Designing a nanobody against a HEAT repeat protein

The starting design is a nanobody (VHH) that sits against a mostly helical surface of a HEAT repeat domain-containing protein from Ignavibacteria, using all three CDR loops and part of its framework. Every structure and every effect on binding described here is computed rather than measured.

Target sequence, possibly one domain of the protein: MTKLILVLISLITFSTFAGNNKGDKVNDYAVASLIMGINSNNFGLRTSAAYMLGELKCEKGVIPLMRMLKSENREDARIVAALALFKIGNAKGIFAIKQAIKFDQSERVRRLCTNFYHAYSEKSTVIELLAHR

Starting nanobody: QVQLVESGGGLVQPGGSLRLSCAASGFTFRLYEMNWYRQVPGQGLEWVTSILLDGITLYADSVKGRFTVSRDNPKSTVSLQMNSLKPEDTGVYYCMAVTWRRGPEQHWGQGTQVTVSS

Structure prediction before any mutation:
Amino acid sequence: MTKLILVLISLITFSTFAGNNKGDKVNDYAVASLIMGINSNNFGLRTSAAYMLGELKCEKGVIPLMRMLKSENREDARIVAALALFKIGNAKGIFAIKQAIKFDQSERVRRLCTNFYHAYSEKSTVIELLAHR
Amino acid sequence: QVQLVESGGGLVQPGGSLRLSCAASGFTFRLYEMNWYRQVPGQGLEWVTSILLDGITLYADSVKGRFTVSRDNPKSTVSLQMNSLKPEDTGVYYCMAVTWRRGPEQHWGQGTQVTVSS
């Protein structure tokens, strides 16, 4: 109980230190905290941060997510990184997904990355065709 | 007045089952990713499982295949079904809610004791 209370106080202090500057969009503090969170030693925080970088389409998360896709020991963490990269849709991230199709040790990761890459490629092709009419 | 309240802990024999529940209030539950951690005697907090906003579930290797996490957004609850329990599963189980939308924000419950006696 005492150790948990001290952890909560520390987290509350961290949260109250950060100001909220905007009402309508993701502010710089939230983005910076996600970048710190993806590097956390706490697996739940790290994977939550990775997921949210994708949901919020944070371009600044692309390089950390590529590292996570390449270097995380757990296949489920690599899948979260790949999903986030797919949602962001940045060319570097999509390239990393394509590399994972060939080189990831997990058949499940390779299969999911194939699905992400295929879905991305078909979407981009349709958008390009409509844009050039 | 954020509150997370765990329930469902107790004493069970090896091989038994328990279902933990975590009731949330004071925040918009559907916007938070939910986690279960446990504190094993003599060790720090150990991550057990996560359930993300779109329903993706993650499990520690030590519990994979035995534990199932689920969430009910309308009821603001997350549940942990624990089957084939082992003495090493003994500990205090905490639920934790996290979001990043307005900066880092974590909420922890008070915990519920799970005891698996050999």
């Amino acid at each position: 109980m005492t150790k948990l209370i001290l952890v909560l106080i520390s987290l509350i202090t961290f949260s109250t230190f950060a100001g909220n500057n905007k009402g309508d969009k993701v502010n710089d503090y939230a983005v910076a905290s996600l970048i710190m969170g993806i590097n956390s030693n706490n697996f739940g925080l790290r994977t939550s941060a990775a997921y949210m970088l994708g949901e919020l389409k944070c371009e600044k998360g692309v390089i950390p997510l590529m590292r996570m896709l390449k270097s995380e020991n757990r296949e489920d963490a690599r899948i979260v990184a790949a999903l986030a990269l797919f949602k962001i849709g940045n060319a570097k991230g999509i390239f990393a997904i394509k590399q994972a199709i060939k080189f990831d040790q997990s058949e499940r990761v390779r299969r999911l990355c194939t699905n992400f890459y295929h879905a991305y490629s078909e979407k981009s092709t349709v958008i390009e065709l409509l844009a050039h009419r | 007045q954020v509150q997370l309240v765990e329930s469902g802990g107790g004493l069970v024999q090896p091989g038994g089952s328990l279902r933990l529940s975590c009731a949330a209030s004071g925040f918009t539950f559907r916007l938070y990713e939910m986690n279960w951690y446990r504190q094993v005697p003599g060790q720090g907090l150990e991550w057990v499982t996560s359930i993300l906003l779109d329903g993706i579930t993650l499990y520690a290797d030590s519990v994979k295949g035995r534990f199932t996490v689920s969430r009910d957004n309308p009821k603001s609850t997350v549940s942990l079904q624990m089957n084939s329990l082992k003495p090493e599963d003994t500990g205090v189980y905490y639920c934790m809610a996290v979001t990043w939308r307005r900066g880092p924000e974590q909420h922890w419950g008070q915990g519920t004791q799970v005891t698996v006696s050999s």

Residues are numbered sequentially along each chain, without an antibody numbering scheme. In the binder's CDR3, Trp100 lies among target Ser33, Leu34, Gly37, Leu45, Ala49 and Met52 and hydrogen-bonds to Ser48. Binder Glu33, Leu52, Leu53 and Asp54 gather around target Tyr51. From the framework, Tyr37 hydrogen-bonds to target Asn42, Trp47 rests against target Phe43, Gly44 and Arg74, and Asp61 forms a salt bridge with that arginine. Each variant mutates the current lead, the best binder design so far.

The variant p.Tyr59Gln + p.Gly103Tyr is a much poorer predicted binder than the start. In the lead, Tyr59 of CDR2 makes a backbone hydrogen bond to target Arg74, while Gly103 of CDR3 grazes target Tyr29, Ala30 and Ser33. The variant has no reliable modelled placement. Tyrosine may fit badly in place of glycine, but the two mutations cannot be judged separately.

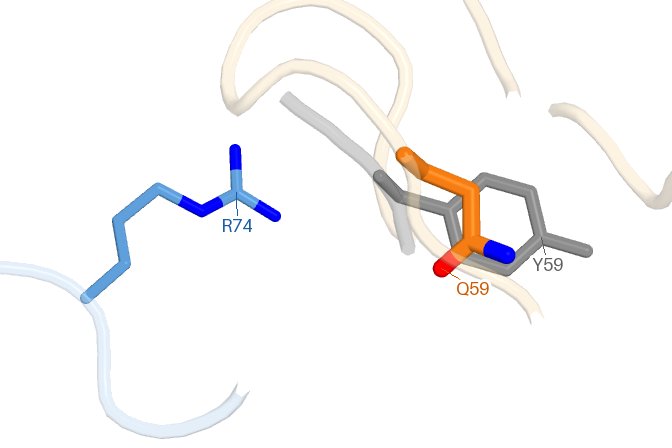
The p.Tyr59Gln site beside target Arg74, with the old side chain gray, the new one orange and target residues blue. In every panel, a dashed line is a polar contact in that particular model; only those that persist from model to model count as bonds in the text.

With p.Asp54Met, the nanobody becomes a far poorer predicted binder. Asp54, in CDR2, lies against target Tyr51, hydrogen-bonds to it through the backbone and pairs with target Lys87. No dependable complex emerges with methionine, which suggests that a short, charged side chain suits this spot.

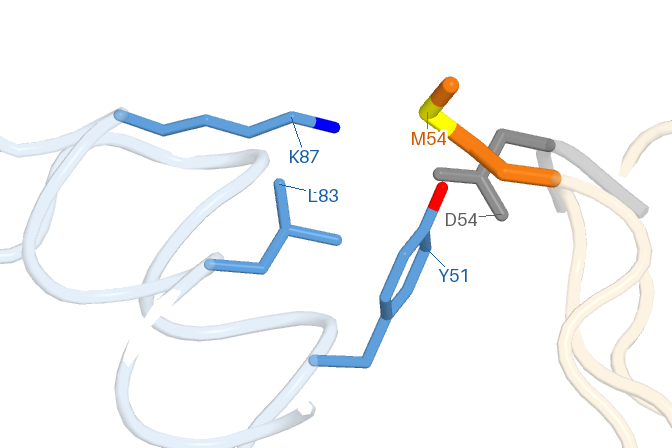
Mutation p.Asp54Met with target Tyr51, Leu83 and Lys87.

Next door, p.Leu53Tyr gives a much poorer predicted binder. Binder Leu53 leans on target Tyr51, and a larger aromatic ring may be hard to accommodate there, although the variant's position is too uncertain to show this.

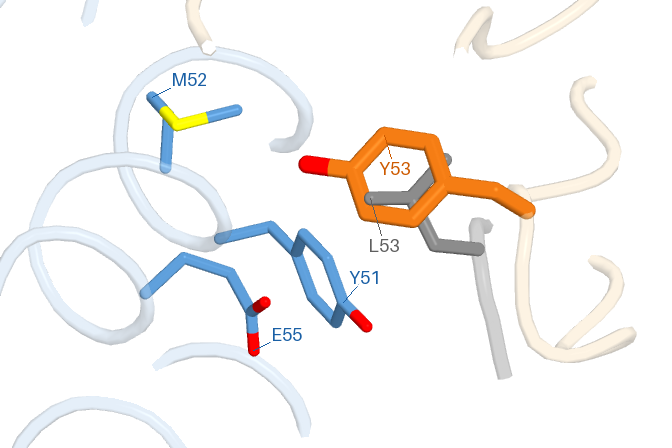
Mutation p.Leu53Tyr near target Tyr51, Met52 and Glu55.

The CDR3 pair p.Arg102Ile + p.Pro104Trp makes a far poorer predicted binder. Beforehand, Arg102 only brushes target Asn20, Tyr29 and Ala30, and Pro104 rests on target Tyr29 and Ser33. Afterwards the nanobody cannot be placed with confidence. Lost charge, added bulk or an altered loop shape could each be responsible.

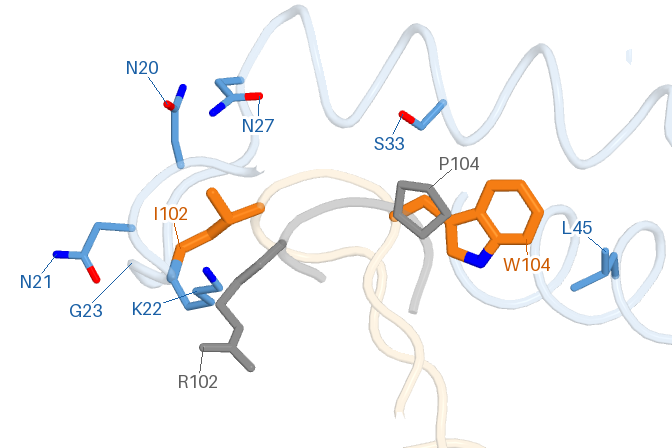
Mutations p.Arg102Ile + p.Pro104Trp with target residues including Asn20, Asn27, Ser33 and Leu45.

The variant p.Pro104Leu is a better predicted binder and becomes the current lead. The proline's packing against target Tyr29 and Ser33 gives way to a backbone hydrogen bond from Leu104 to Ser33. Proline restricts the main chain and lacks an amide hydrogen, so the gain may come from freeing the backbone with a replacement of moderate size.

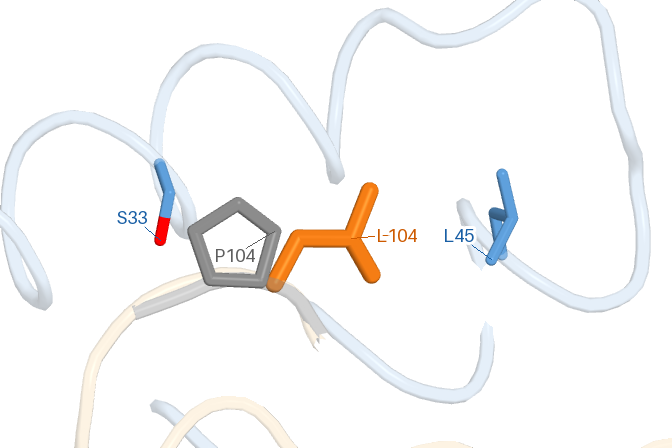
Mutation p.Pro104Leu by target Ser33 and Leu45, with the old binder laid onto the new pose.

Combining p.Asp54Val + p.Trp100Lys yields a much poorer predicted binder. The mutations replace both the aspartate bonded to target Tyr51 and the tryptophan lodged between the target's helices, and no credible pose remains. Lysine would put a charge in largely nonpolar surroundings, but the change at binder position 54 could also explain the loss.

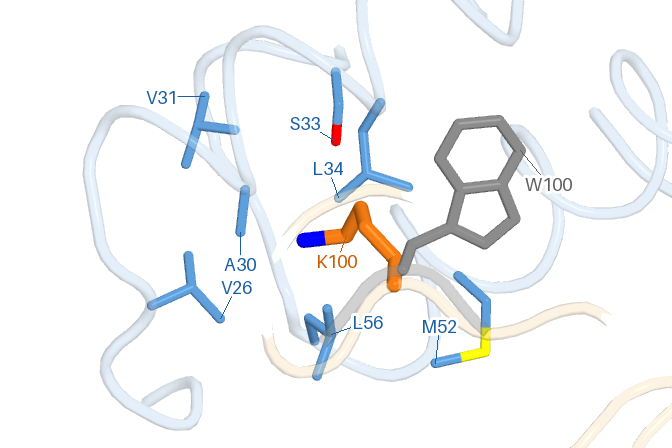
Mutation p.Trp100Lys near target Ser33, Leu34 and Met52, with the variant laid onto the earlier design's pose.

After p.Arg102Trp, the design is about as good a predicted binder as before, and the lead stays. The arginine skims target Tyr29 and Ala30; tryptophan also reaches Asn21 and Val26, but just as lightly. A larger side chain seems to add little unless it settles against something.

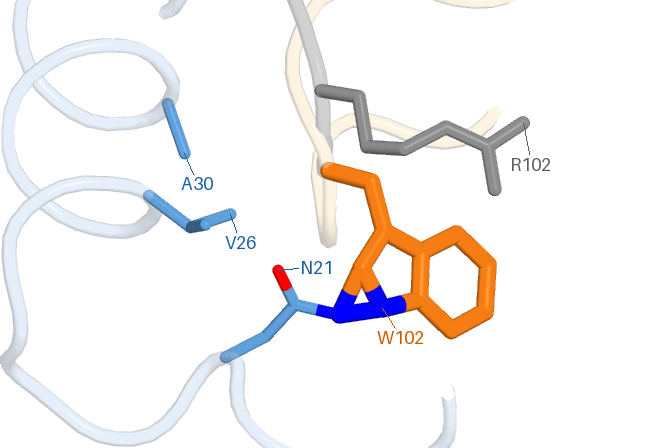
Mutation p.Arg102Trp with target Asn21, Val26 and Ala30.

In CDR1, p.Glu33Met produces a better predicted binder and is carried forward. Methionine gives up the glutamate's hydrogen bond to target Ser48 but still lies against Ser48, Tyr51 and Met52. A flexible, uncharged side chain plausibly suits these mostly nonpolar neighbours, since shielding a carboxylate from water can cost as much as a hydrogen bond repays, or more.

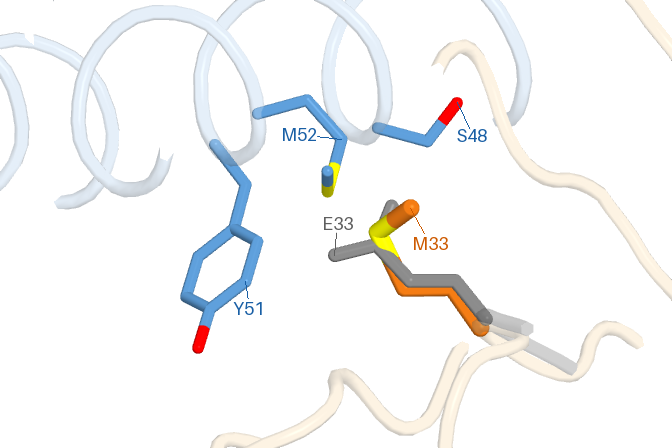
Mutation p.Glu33Met against target Ser48, Tyr51 and Met52.

The CDR2 mutation p.Leu58Arg leaves a far poorer predicted binder. Leucine fits against target Thr47, Asp76 and Val80. Arginine keeps only Asp76, hydrogen-bonding to its backbone. Elsewhere, binder Trp47 gains packing with target Gly44, while binder Trp100 loses packing with Ser48. The new contacts apparently cannot make up for the lost nonpolar fit.

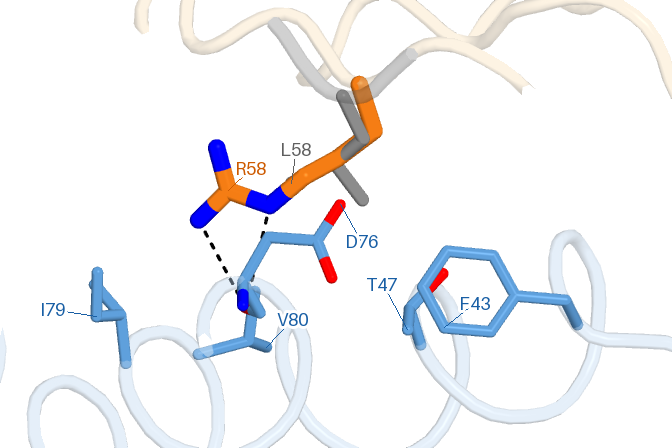
Mutation p.Leu58Arg among target Phe43, Thr47, Asp76, Ile79 and Val80.

With p.Val98Thr in CDR3, the nanobody is neither a better nor a poorer predicted binder, so valine is retained. Valine has glancing contact with target Leu45 and Ser48, and the similarly shaped threonine with Ser48 alone. Binder Trp47 again picks up target Gly44, without evident benefit.

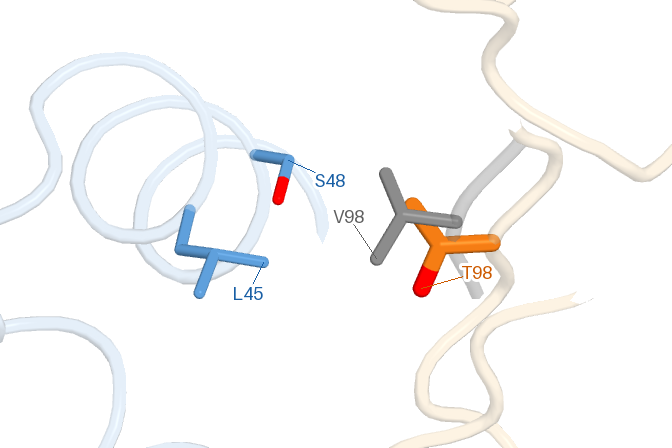
Mutation p.Val98Thr beside target Leu45 and Ser48.

The variant p.Asn35Ala + p.Tyr59Asp is a better predicted binder, and both mutations enter the lead. Asn35, in CDR1, only grazes target Gly44, and alanine makes no consistent contact. Asp59 preserves the backbone hydrogen bond to target Arg74. A negative charge near that arginine may help, but Asp59 forms no salt bridge, and the contacts neither explain the gain nor assign it to one mutation.

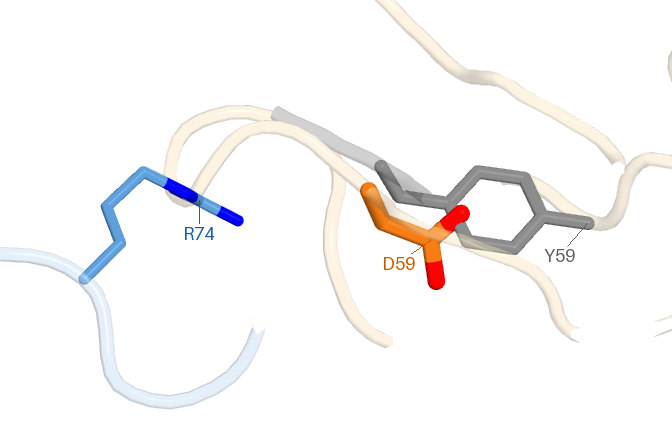
Mutation p.Tyr59Asp next to target Arg74.

Introducing p.Gly103Gln makes the design a much poorer predicted binder. Glutamine loses the glycine's light contact with target Tyr29, Ala30 and Ser33, and the effects spread. Binder Asp54 loses its hydrogen bond to target Tyr51, while binder Trp100 leaves target Gly37 and trades its hydrogen bond to Ser48 for one to Ser33. This pattern suggests that the nanobody shifts on the target.

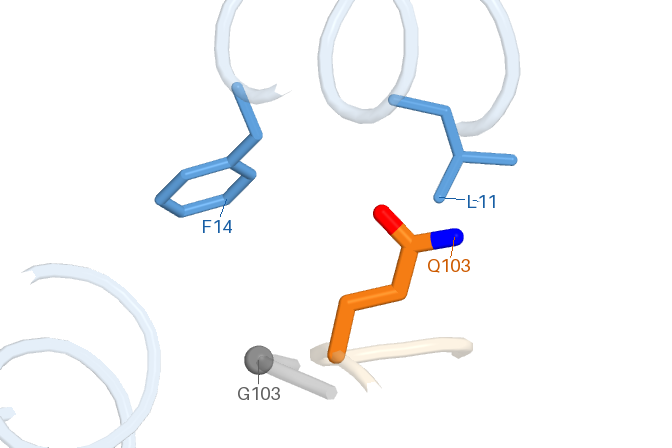
Mutation p.Gly103Gln with target Leu11 and Phe14, the old binder laid onto the new pose.

At the same position, p.Gly103Ser gives a far poorer predicted binder. Serine brushes only target Ala30, and binder Trp100 again loses its hydrogen bond to target Ser48. Since even a small side chain is disruptive, the loop probably needs the compactness or backbone freedom of glycine.

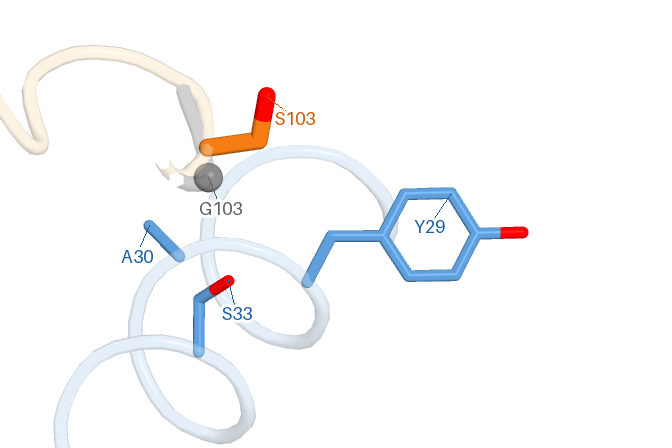
Mutation p.Gly103Ser near target Tyr29, Ala30 and Ser33.

The reversion p.Met33Glu is a comparable predicted binder to the current lead, which keeps methionine. Glutamate regains the hydrogen bond to target Ser48 and lies against Ser48 and Met52, but lacks the packing with Tyr51. These changes may offset each other, and methionine's earlier advantage appears to depend on the surrounding sequence.

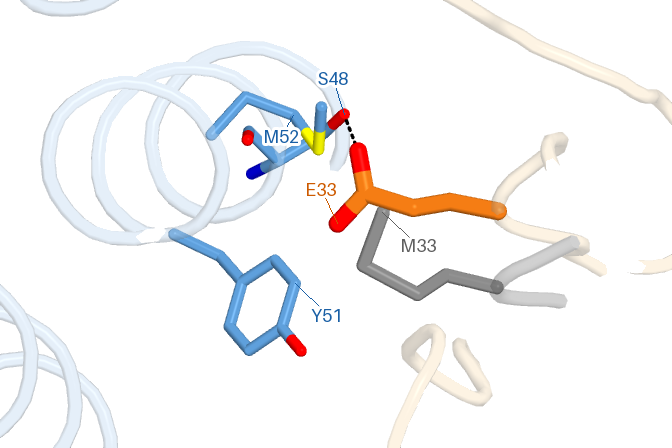
Mutation p.Met33Glu with target Ser48, Tyr51 and Met52.

Together, p.Trp100Ile + p.Gly103Leu make a much poorer predicted binder. No trustworthy arrangement of the complex results. Isoleucine can supply neither the broad ring of tryptophan nor its side-chain hydrogen bond to target Ser48, but replacing binder Gly103 is costly in both single variants, so the cause remains unresolved.

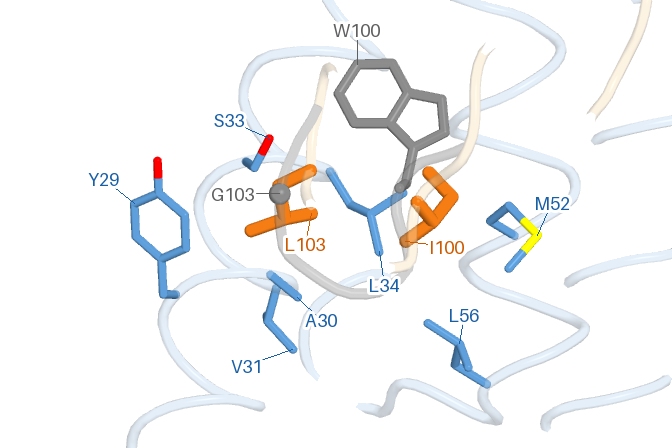
Mutations p.Trp100Ile + p.Gly103Leu near target Tyr29, Ala30, Ser33, Leu34 and Met52, with the variant laid onto the earlier design's pose.

The best design overall carries p.Glu33Met + p.Asn35Ala + p.Tyr59Asp + p.Pro104Leu. It is a far better predicted binder than the start, with a confidently modelled interface.

Final nanobody: QVQLVESGGGLVQPGGSLRLSCAASGFTFRLYMMAWYRQVPGQGLEWVTSILLDGITLDADSVKGRFTVSRDNPKSTVSLQMNSLKPEDTGVYYCMAVTWRRGLEQHWGQGTQVTVSS

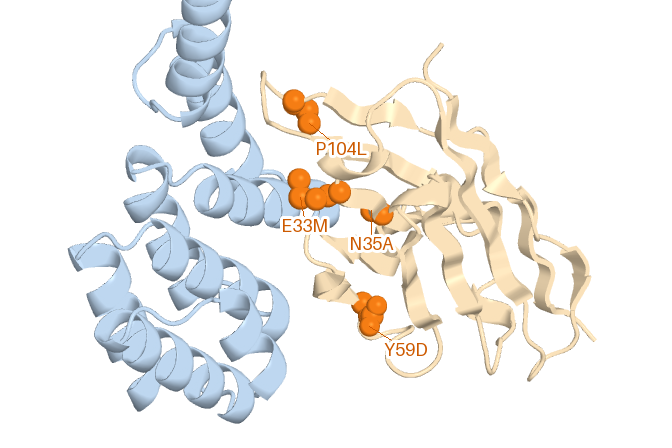
The whole final complex, with the target pale blue, the binder pale orange and the side chains that differ from the start as orange spheres.

For this target, the predictions favor a binder whose Trp100 spreads across the helical surface and hydrogen-bonds to target Ser48, supported by glycine at 103 and leucine in place of proline at 104. That tryptophan is never mutated alone, so its importance is inferred mainly from its contacts. Around target Tyr51, they favor nonpolar Leu52 and Leu53 beside a hydrogen-bonding Asp54, with methionine at least as good as glutamate at binder position 33. Binder Leu58 supplies nonpolar packing against target Thr47 and Val80. Along the target's loops, framework Tyr37 meets Asn42, while binder Asp59 and Asp61 engage Arg74, with Asp59 tested only alongside Ala35. The changes to avoid are a side chain at binder position 103, tyrosine at 53, methionine at 54 and arginine at 58, and more generally those that pull Trp100 away from target Ser48.